# Substitutions in a minibinder against an IS3 family transposase

This site on an IS3 family transposase from Erysipelotrichales posed a mixed chemical problem. A binder had to accommodate a helix bearing acidic side chains, a loop containing a tryptophan, and a stretch where methionines and other nonpolar residues lay among lysines.

Target sequence: MKNNRKPNLLKRRFRLARPNEILLTDVSYLKYSTNKTEYFSCIKDAVTGRIVNHVISSANDLSLATDTIACLDSTENTLFHSDQGILYFNNEFQNKLKELGYEQSMSRRGNCWDNSSQESYFGHMKDECDFSKCSTPEDVKKVVDEYVYYYNYERPQWSRNKMTPVDYENYLNSMPEGEYSEYMEIEQEKYDKMMEKAGIKALKR

Starting binder sequence: DIHSEFKTALKRFMKIYPVNDEDLKKDLKELEDEFDKYDDGKNTREVAKLIRKILRKYESDEDPYDIMVFLEFILNIIEKNMQ

Computed backbone of the complex, before any changes:
Amino acid sequence: MKNNRKPNLLKRRFRLARPNEILLTDVSYLKYSTNKTEYFSCIKDAVTGRIVNHVISSANDLSLATDTIACLDSTENTLFHSDQGILYFNNEFQNKLKELGYEQSMSRRGNCWDNSSQESYFGHMKDECDFSKCSTPEDVKKVVDEYVYYYNYERPQWSRNKMTPVDYENYLNSMPEGEYSEYMEIEQEKYDKMMEKAGIKALKR
Amino acid sequence: DIHSEFKTALKRFMKIYPVNDEDLKKDLKELEDEFDKYDDGKNTREVAKLIRKILRKYESDEDPYDIMVFLEFILNIIEKNMQ
């Protein structure tokens, strides 16, 4: 079990990553009705914020994790990053990722820093969806499926050139190769300068 | 205290990037006041909700780009720390 821990590889690869080169995964709990919970598992592109795949289940078990990655395409250059959640240590899950060609990465315990400033999807979903009228798992799934579509295709993100995740992915993918690294470096510099001017010390990491 | 840093940063940011829209000024004042409330668990969630409301309310506007990018950044940090 502890021998299945993976190193944190995000710092090494994030600076100039392209769409589909760094995928993030996590699970969130969706409470509805007085005492019911659905589990939402998703994969998010670290560069664009696009929700690549998601699964909703009444059980927080191995099948939730393995179903989430079941639709992934094979790759030779994609980092798959998670926290140290117990499902991500499972041999079946790790073997499936390896068979698909993904390199697995995990946050270190207590490290909340790893590019986390770009990952607020769960907060958006929980605040912007209304689960209070859901009475069945199917009701929850319908709300979530509609929100994932909205998030990907209709919701602009100010820090991503005020584009939706899908539009930003298309924009970056249309960029000539020689211009991509310069664009991403300029965007990082704009962000760093903005934070420095605001005097935000706790946020610079 | 991260809320104190956010409030100070918001004030500095608004001095550098003045906001002229009166409705946005009112919304930012409400956000600023929420930072003053001491209850990190509960108050942090209310701050996140206010930021998200502002980001959605002005998403069709062009003029407040810099403040919105700043708020989105703050939101990402707040959301991560709540997990």
């Amino acid at each position: 079990m502890k021998n299945n821990r993976k190193p944190n590889l995000l710092k090494r690869r994030f600076r100039l990553a392209r769409p589909n080169e760094i995928l993030l995964t996590d699970v969130s709990y969706l409470k509805y009705s007085t005492n019911k919970t659905e589990y939402f598992s998703c994969i998010k592109d670290a560069v664009t914020g696009r929700i690549v795949n998601h699964v909703i289940s009444s059980a927080n078990d191995l099948s939730l994790a393995t179903d989430t990655i079941a639709c992934l395409d094979s790759t030779e250059n994609t980092l798959f990053h998670s926290d140290q959640g117990i499902l991500y240590f499972n041999n079946e899950f790790q073997n499936k990722l390896k068979e698909l060609g993904y390199e697995q990465s995990m946050s270190r315990r207590g490290n909340c820093w790893d590019n986390s400033s770009q990952e607020s999807y769960f907060g958006h979903m929980k605040d912007e969806c209304d689960f209070s009228k859901c009475s069945t798992p199917e009701d929850v799934k319908k709300v979530v499926d509609e929100y994932v579509y909205y998030y990907n295709y209709e919701r602009p993100q100010w820090s991503r050139n005020k584009m939706t995740p899908v539009d930003y992915e298309n924009y970056l993918n249309s960029m000539p190769e020689g211009e991509y690294s310069e664009y991403m470096e300029i965007e990082q510099e704009k962000y760093d300068k903005m934070m420095e001017k605001a005097g935000i010390k706790a946020l610079k990491r | 205290d991260i809320h104190s840093e956010f409030k100070t940063a918001l004030k500095r940011f608004m001095k550098i990037y003045p906001v002229n829209d009166e409705d946005l000024k009112k919304d930012l004042k409400e956000l600023e006041d929420e930072f003053d409330k001491y209850d990190d668990g509960k108050n942090t969630r209310e701050v996140a909700k206010l930021i998200r409301k502002i980001l959605r309310k002005y998403e069709s506007d062009e003029d407040p780009y810099d403040i919105m990018v700043f708020l989105e950044f703050i939101l990402n940090i707040i959301e991560k720390n709540m997990q």

Every statement about binding here came from a prediction, with structures and outcomes alike computed rather than measured. Each design was made from, and compared with, the best one so far, called the template. Residues numbered up to 83 belong to the binder, and those above 100 to the target.

## Phenylalanine 73 to valine

With phenylalanine 73 changed to valine, the predicted association with the target improved. On binder helix 4, Phe73 had rested against Tyr191 and Met195. Valine kept Tyr191 and met Met194 instead, while Phe70 also left Met195. An aliphatic side chain may have fitted here more easily than a ring. This design became the template.

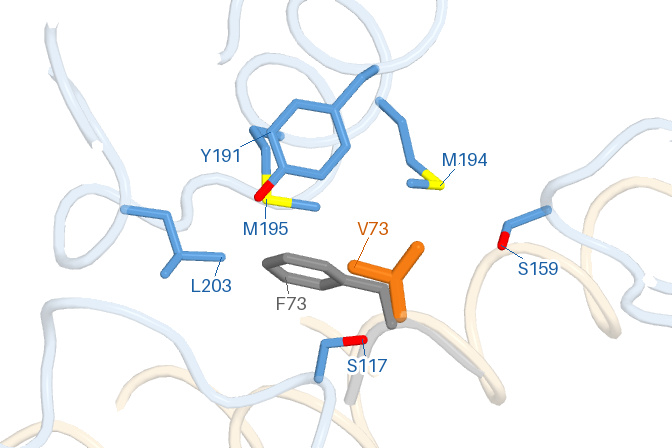
Phenylalanine 73 (gray) to valine (orange), with target residues in blue, including Tyr191, Met194 and Met195. In every panel, a dashed line is a polar contact in that particular model; the description keeps to bonds found in a majority of the models.

## Phenylalanine 13 to leucine and lysine 80 to alanine

After phenylalanine 13 became leucine and lysine 80 became alanine, the computed affinity was higher. Position 13, on helix 1, moved from Met194 to Lys197 and Ala198. On helix 4, Ala80 gave up lysine's hydrogen bond to the Trp113 backbone but nestled against Cys112, Trp113 and Ser116, and Ile77 also reached Trp113. Smaller side chains perhaps allowed a closer fit, though neither substitution was tested alone. Both were kept.

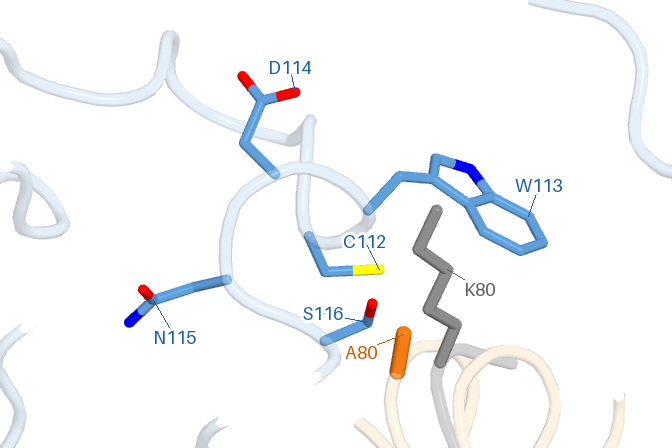
Lysine 80 to alanine, beside target Cys112, Trp113 and Ser116.

## Leucine 13 to valine and leucine 75 to valine

In modelled binding, changing leucines 13 and 75 to valine left the binder on par with the template. Val13 held Ala198 but lost Lys197, as did Tyr17, while Val69 gained Met194. Position 75, on helix 4, only grazed the target either way. The shorter side chains seemed tolerated, but were not adopted.

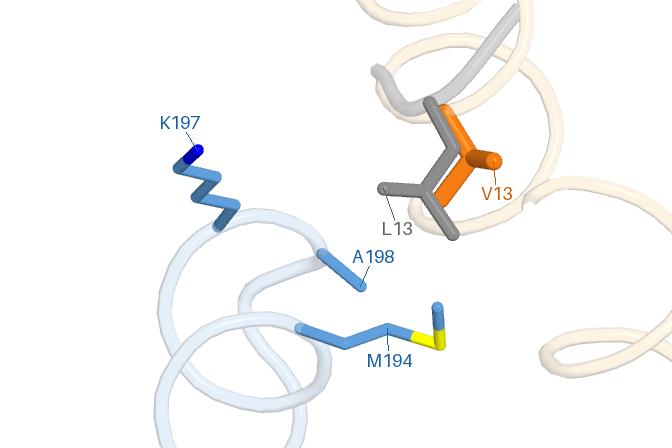
Leucine 13 to valine, near target Met194, Lys197 and Ala198.

## Arginine 12 to glutamine and valine 69 to serine

With arginine 12 changed to glutamine and valine 69 to serine, the predicted association deteriorated. On helix 1, Gln12 lacked arginine's hydrogen bond to the Ala198 backbone. On helix 4, Ser69 kept Trp158 but lost Ser159. Either the missing bond or a polar group replacing nonpolar packing could have been responsible, and the template stood.

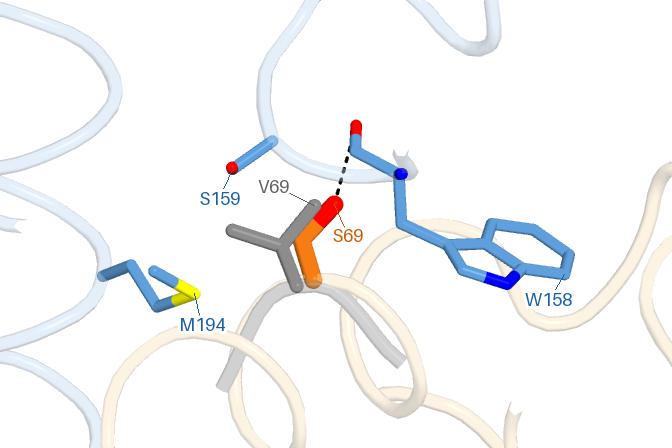
Valine 69 to serine, with target Trp158, Ser159 and Met194.

## Isoleucine 16 to leucine and glutamate 72 to arginine

After isoleucine 16 became leucine and glutamate 72 became arginine, the expected affinity was far lower, and the binder could not be placed reliably. Ile16, on helix 1, had leaned on Lys197. Glu72, on helix 4, had hydrogen-bonded to the backbone of Trp158 and Ser159 and to the Ser159 side chain. Losing that network seemed the likelier cause, although this pair could not establish it. Both were discarded.

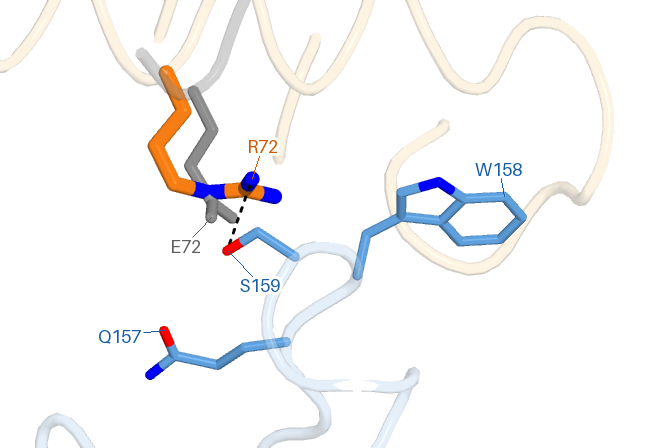
Glutamate 72 to arginine, with target Gln157, Trp158 and Ser159.

## Phenylalanine 70 to histidine

In predicted binding, phenylalanine 70 to histidine made the binder inferior to the template. From helix 4, Phe70 had spanned Met194, Met195, Ala198 and Ile200, whereas histidine reached only Met194. The smaller, more polar ring probably covered this greasy patch poorly, even though Val69 and Val73 gained contact with Met194. Phenylalanine stayed.

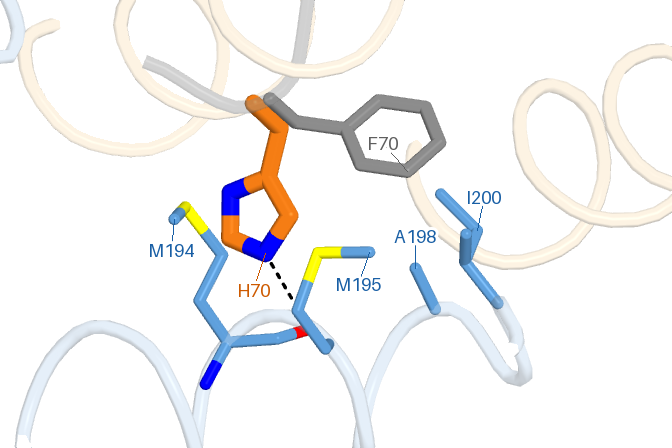
Phenylalanine 70 to histidine, among target Met194, Met195, Ala198 and Ile200.

## Alanine 9 to tryptophan and arginine 52 to asparagine

With alanine 9 changed to tryptophan and arginine 52 to asparagine, the modelled association weakened. Trp9, on helix 1, kept Ala198 and Ile200 and added Leu203. On helix 3, Asn52 lost arginine's salt bridge to Asp127 and its hydrogen bond to the Gly123 backbone, although Arg45 picked up Asp127. A short neutral residue plausibly suited this acidic surface less, but tryptophan's bulk could also have mattered. Neither was kept.

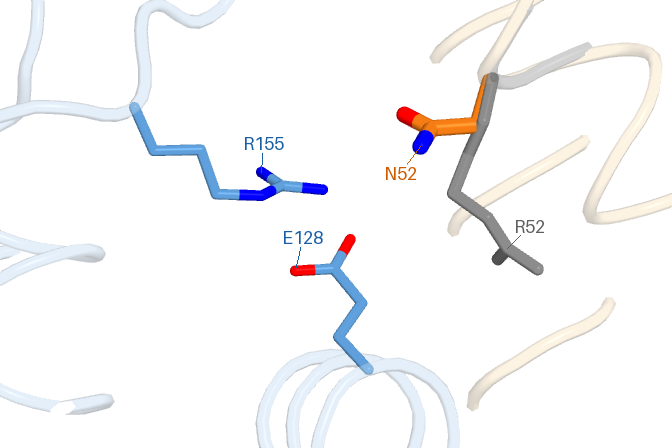
Arginine 52 to asparagine, near target Glu128 and Arg155, with the old binder laid onto the new pose.

## Glutamate 72 to arginine

After glutamate 72 to arginine alone, the computed affinity was far lower. Again no dependable bound arrangement emerged, so this substitution sufficed without the change at position 16. A carboxylate can accept hydrogen bonds from backbone amides, and arginine, a longer and positively charged donor, presumably could not serve the Trp158 loop that way. The template was unchanged.

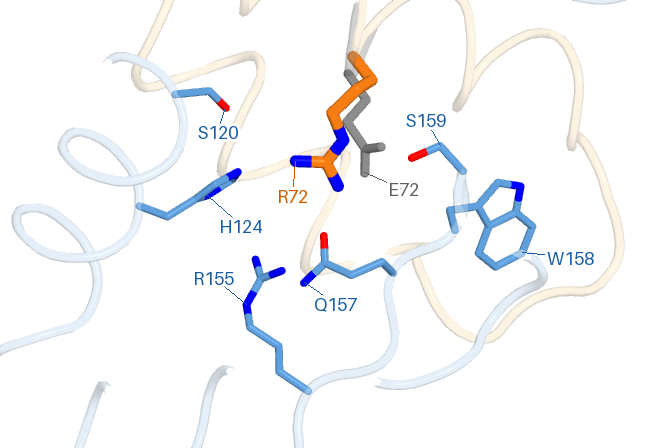
Glutamate 72 to arginine, with target His124, Arg155, Trp158 and Ser159.

## Arginine 12 to tyrosine and aspartate 66 to methionine

Arginine 12 to tyrosine with aspartate 66 to methionine gave a binder predicted to be inferior to the template. Tyr12 traded the bond to the Ala198 backbone for packing against Lys197, which Leu13 and Ile16 no longer touched. Met66, on helix 4, settled against Met194. Disturbance along helix 1 may have outweighed that added packing, and the pair was dropped.

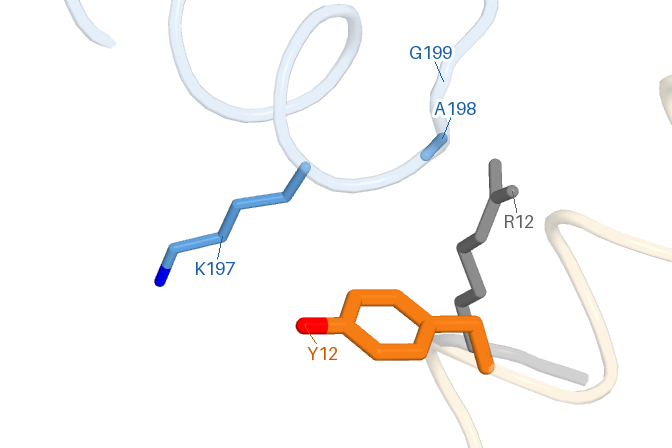
Arginine 12 to tyrosine, beside target Lys197, Ala198 and Gly199.

## Tyrosine 58 to aspartate

With tyrosine 58 changed to aspartate, the predicted association seemed to hold. This helix 3 residue had only brushed Trp158, and aspartate made no lasting contact. Elsewhere, Arg56 gained a salt bridge to Asp127 and Asp61 lost a backbone hydrogen bond to Lys162. The position appeared peripheral, and tyrosine remained.

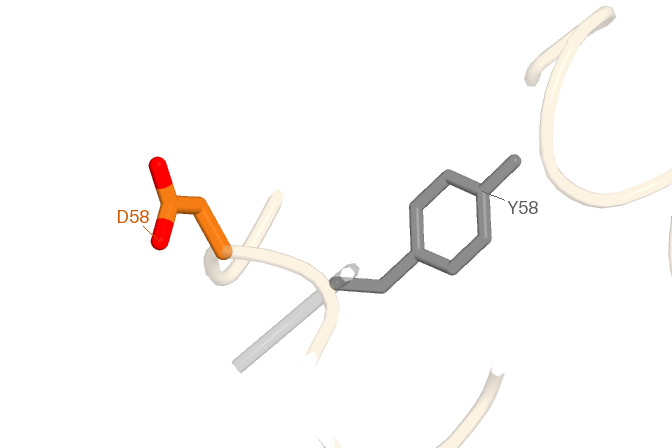
Tyrosine 58 to aspartate, with no target residue near enough to draw.

## Alanine 48 to arginine

After alanine 48 to arginine, the modelled affinity was higher. Alanine had made no consistent contact from helix 3, but arginine formed a salt bridge with Asp127. Arg52 also gained a salt bridge to Glu128 and a hydrogen bond to His124, although Asn76 lost its bond to Ser120. The added positive charge apparently complemented the acidic pair, and this design became the template.

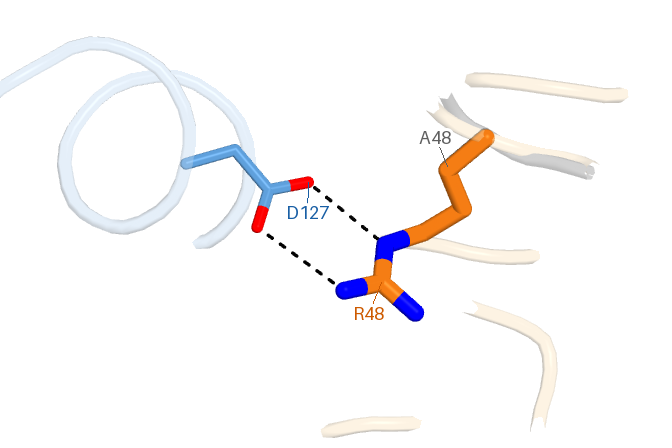
Alanine 48 to arginine, facing target Asp127, with the old binder laid onto the new pose.

## Phenylalanine 6 to leucine and leucine 13 to asparagine

In computed binding, phenylalanine 6 to leucine with leucine 13 to asparagine put the binder below the template. Leu6 no longer reached Ile200, and Asn13 only skimmed Ala198, where leucine had covered it and Lys197. Both substitutions thinned the nonpolar face of helix 1, so either might have been costly. Neither was retained.

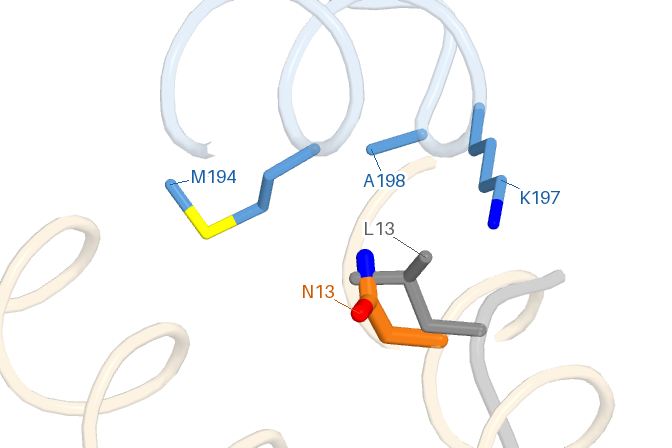
Leucine 13 to asparagine, near target Met194, Lys197 and Ala198.

## Methionine 68 to glutamate and asparagine 81 to serine

With methionine 68 changed to glutamate and asparagine 81 to serine, both on helix 4, the expected association deteriorated. Glu68 still lay against Trp158, but Tyr65 lost its packing and hydrogen bond there. Position 81 had no stable contact in either form. A charge beside the tryptophan ring was a possible cause, though not an isolated one. The template stood.

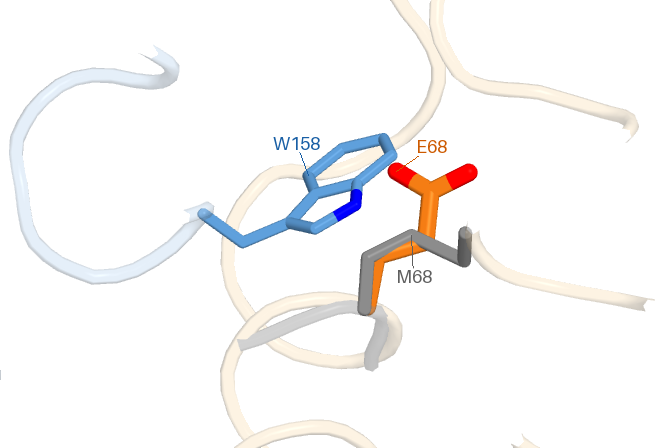
Methionine 68 to glutamate, next to target Trp158.

## Glutamate 72 to histidine

After glutamate 72 to histidine, the predicted affinity fell sharply, and the binder's placement became uncertain. Histidine can accept a hydrogen bond, but its ring probably could not reproduce the carboxylate's hold on Trp158 and Ser159. Glutamate was retained.

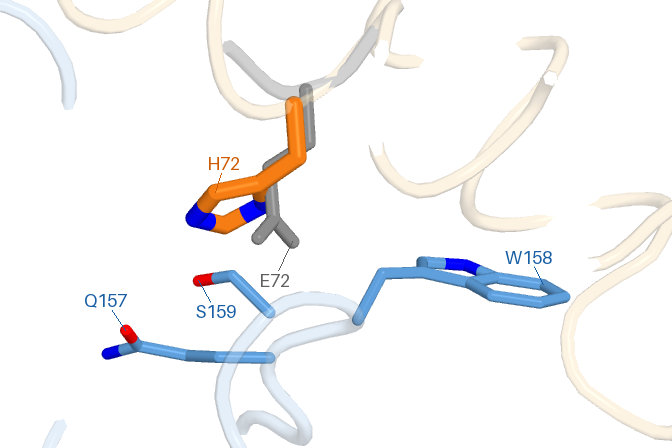
Glutamate 72 to histidine, with target Gln157, Trp158 and Ser159.

## Glutamate 62 to asparagine

In modelled binding, glutamate 62 to asparagine left the binder level with the template. In the loop before helix 4, a glancing contact with Lys162 became a hydrogen bond. That gain may have been offset by removing a negative charge near the lysine. The substitution was not carried forward.

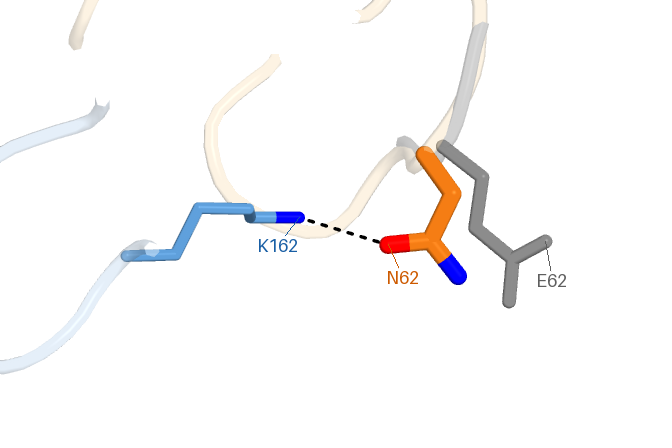
Glutamate 62 to asparagine, beside target Lys162.

## Glutamate 72 to tyrosine

With glutamate 72 changed to tyrosine, the computed association deteriorated greatly. Tyrosine lay along Gln157, Trp158 and Ser159 and hydrogen-bonded to Arg155, but the bonds to Trp158 and Ser159 were gone. Filling the space was apparently no substitute for satisfying the loop's polar groups, and the design was set aside.

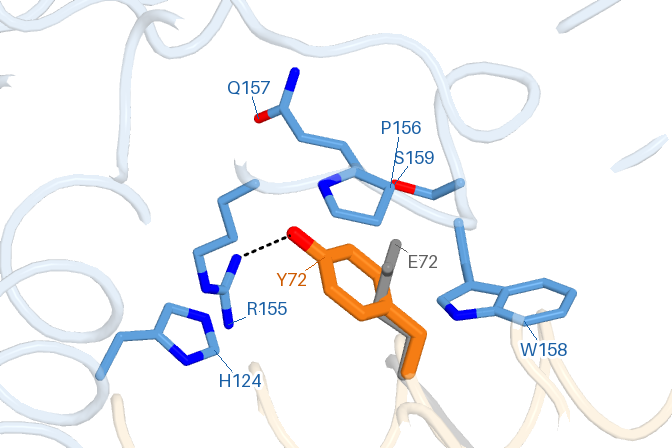
Glutamate 72 to tyrosine, with target Arg155, Gln157, Trp158 and Ser159.

## Methionine 68 to glycine and glutamate 79 to valine

After methionine 68 became glycine and glutamate 79 became valine, the predicted affinity was higher. Gly68 surrendered most of its contact with Trp158. Further along helix 4, Val79 kept Ser120, Gly123 and His124 while removing a negative charge near Asp127, against which Arg48 now also packed. Relief of repulsion was a plausible explanation, though the substitutions were not separated. Both entered the template.

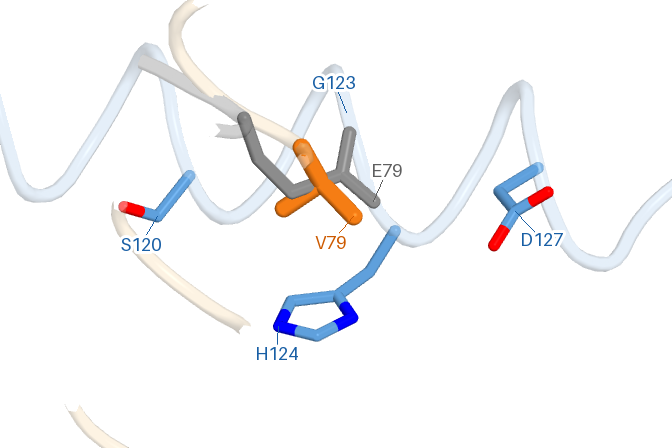
Glutamate 79 to valine, with target Ser120, Gly123, His124 and Asp127.

## Tyrosine 65 to arginine and valine 73 to leucine

Tyrosine 65 to arginine with valine 73 to leucine left expected binding on par with the template. Leu73 touched Tyr191 and Met195, as valine did in the template. Arg65, early in helix 4, lost tyrosine's contacts with Trp158 and sat near the like-charged Lys190. The contacts did not explain why this cost so little. The template was kept.

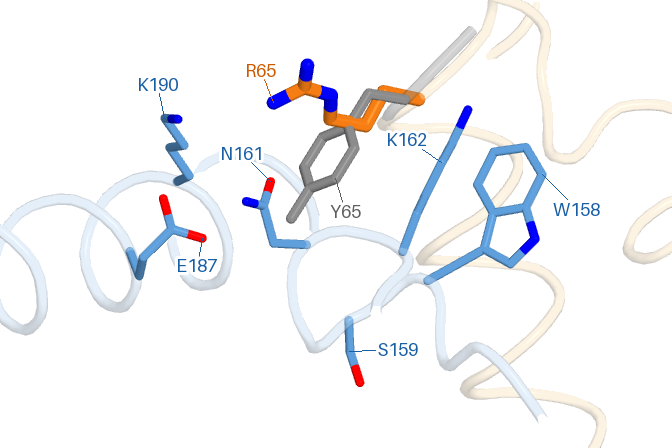
Tyrosine 65 to arginine, near target Trp158, Glu187 and Lys190.

## The final design

The best design was the one that introduced Gly68 and Val79, and it also carried Leu13, Arg48, Val73 and Ala80. It was predicted to bind far better than the starting binder, with a confidently modelled interface.

Final binder sequence: DIHSEFKTALKRLMKIYPVNDEDLKKDLKELEDEFDKYDDGKNTREVRKLIRKILRKYESDEDPYDIGVFLEVILNIIVANMQ

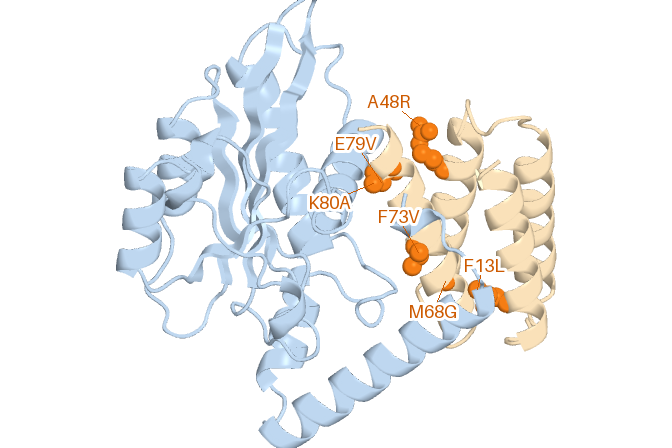
The final complex, with the target pale blue, the binder pale orange and side chains differing from the start as orange spheres.

## What the target wanted from a binder

Above all, the predictions favored glutamate at binder position 72, hydrogen-bonded to target Trp158 and Ser159, with Leu55 and Val69 packed against the tryptophan. They favored arginines at 48 and 52 opposite Asp127 and Glu128. Along the target stretch from Tyr191 to Ile200, they favored nonpolar residues: phenylalanine at 70, an aliphatic side chain at 73 and, on evidence from paired substitutions, phenylalanine at 6 and leucine or valine at 13. Paired substitutions also pointed to arginine at 12 and small uncharged residues at 79 and 80.

The clearest things to avoid were arginine, histidine or tyrosine at 72, followed by histidine at 70. Less certainly, the predictions disfavored polar residues at 13 and 69, a short neutral residue at 52, and negative charge at 68 or 79.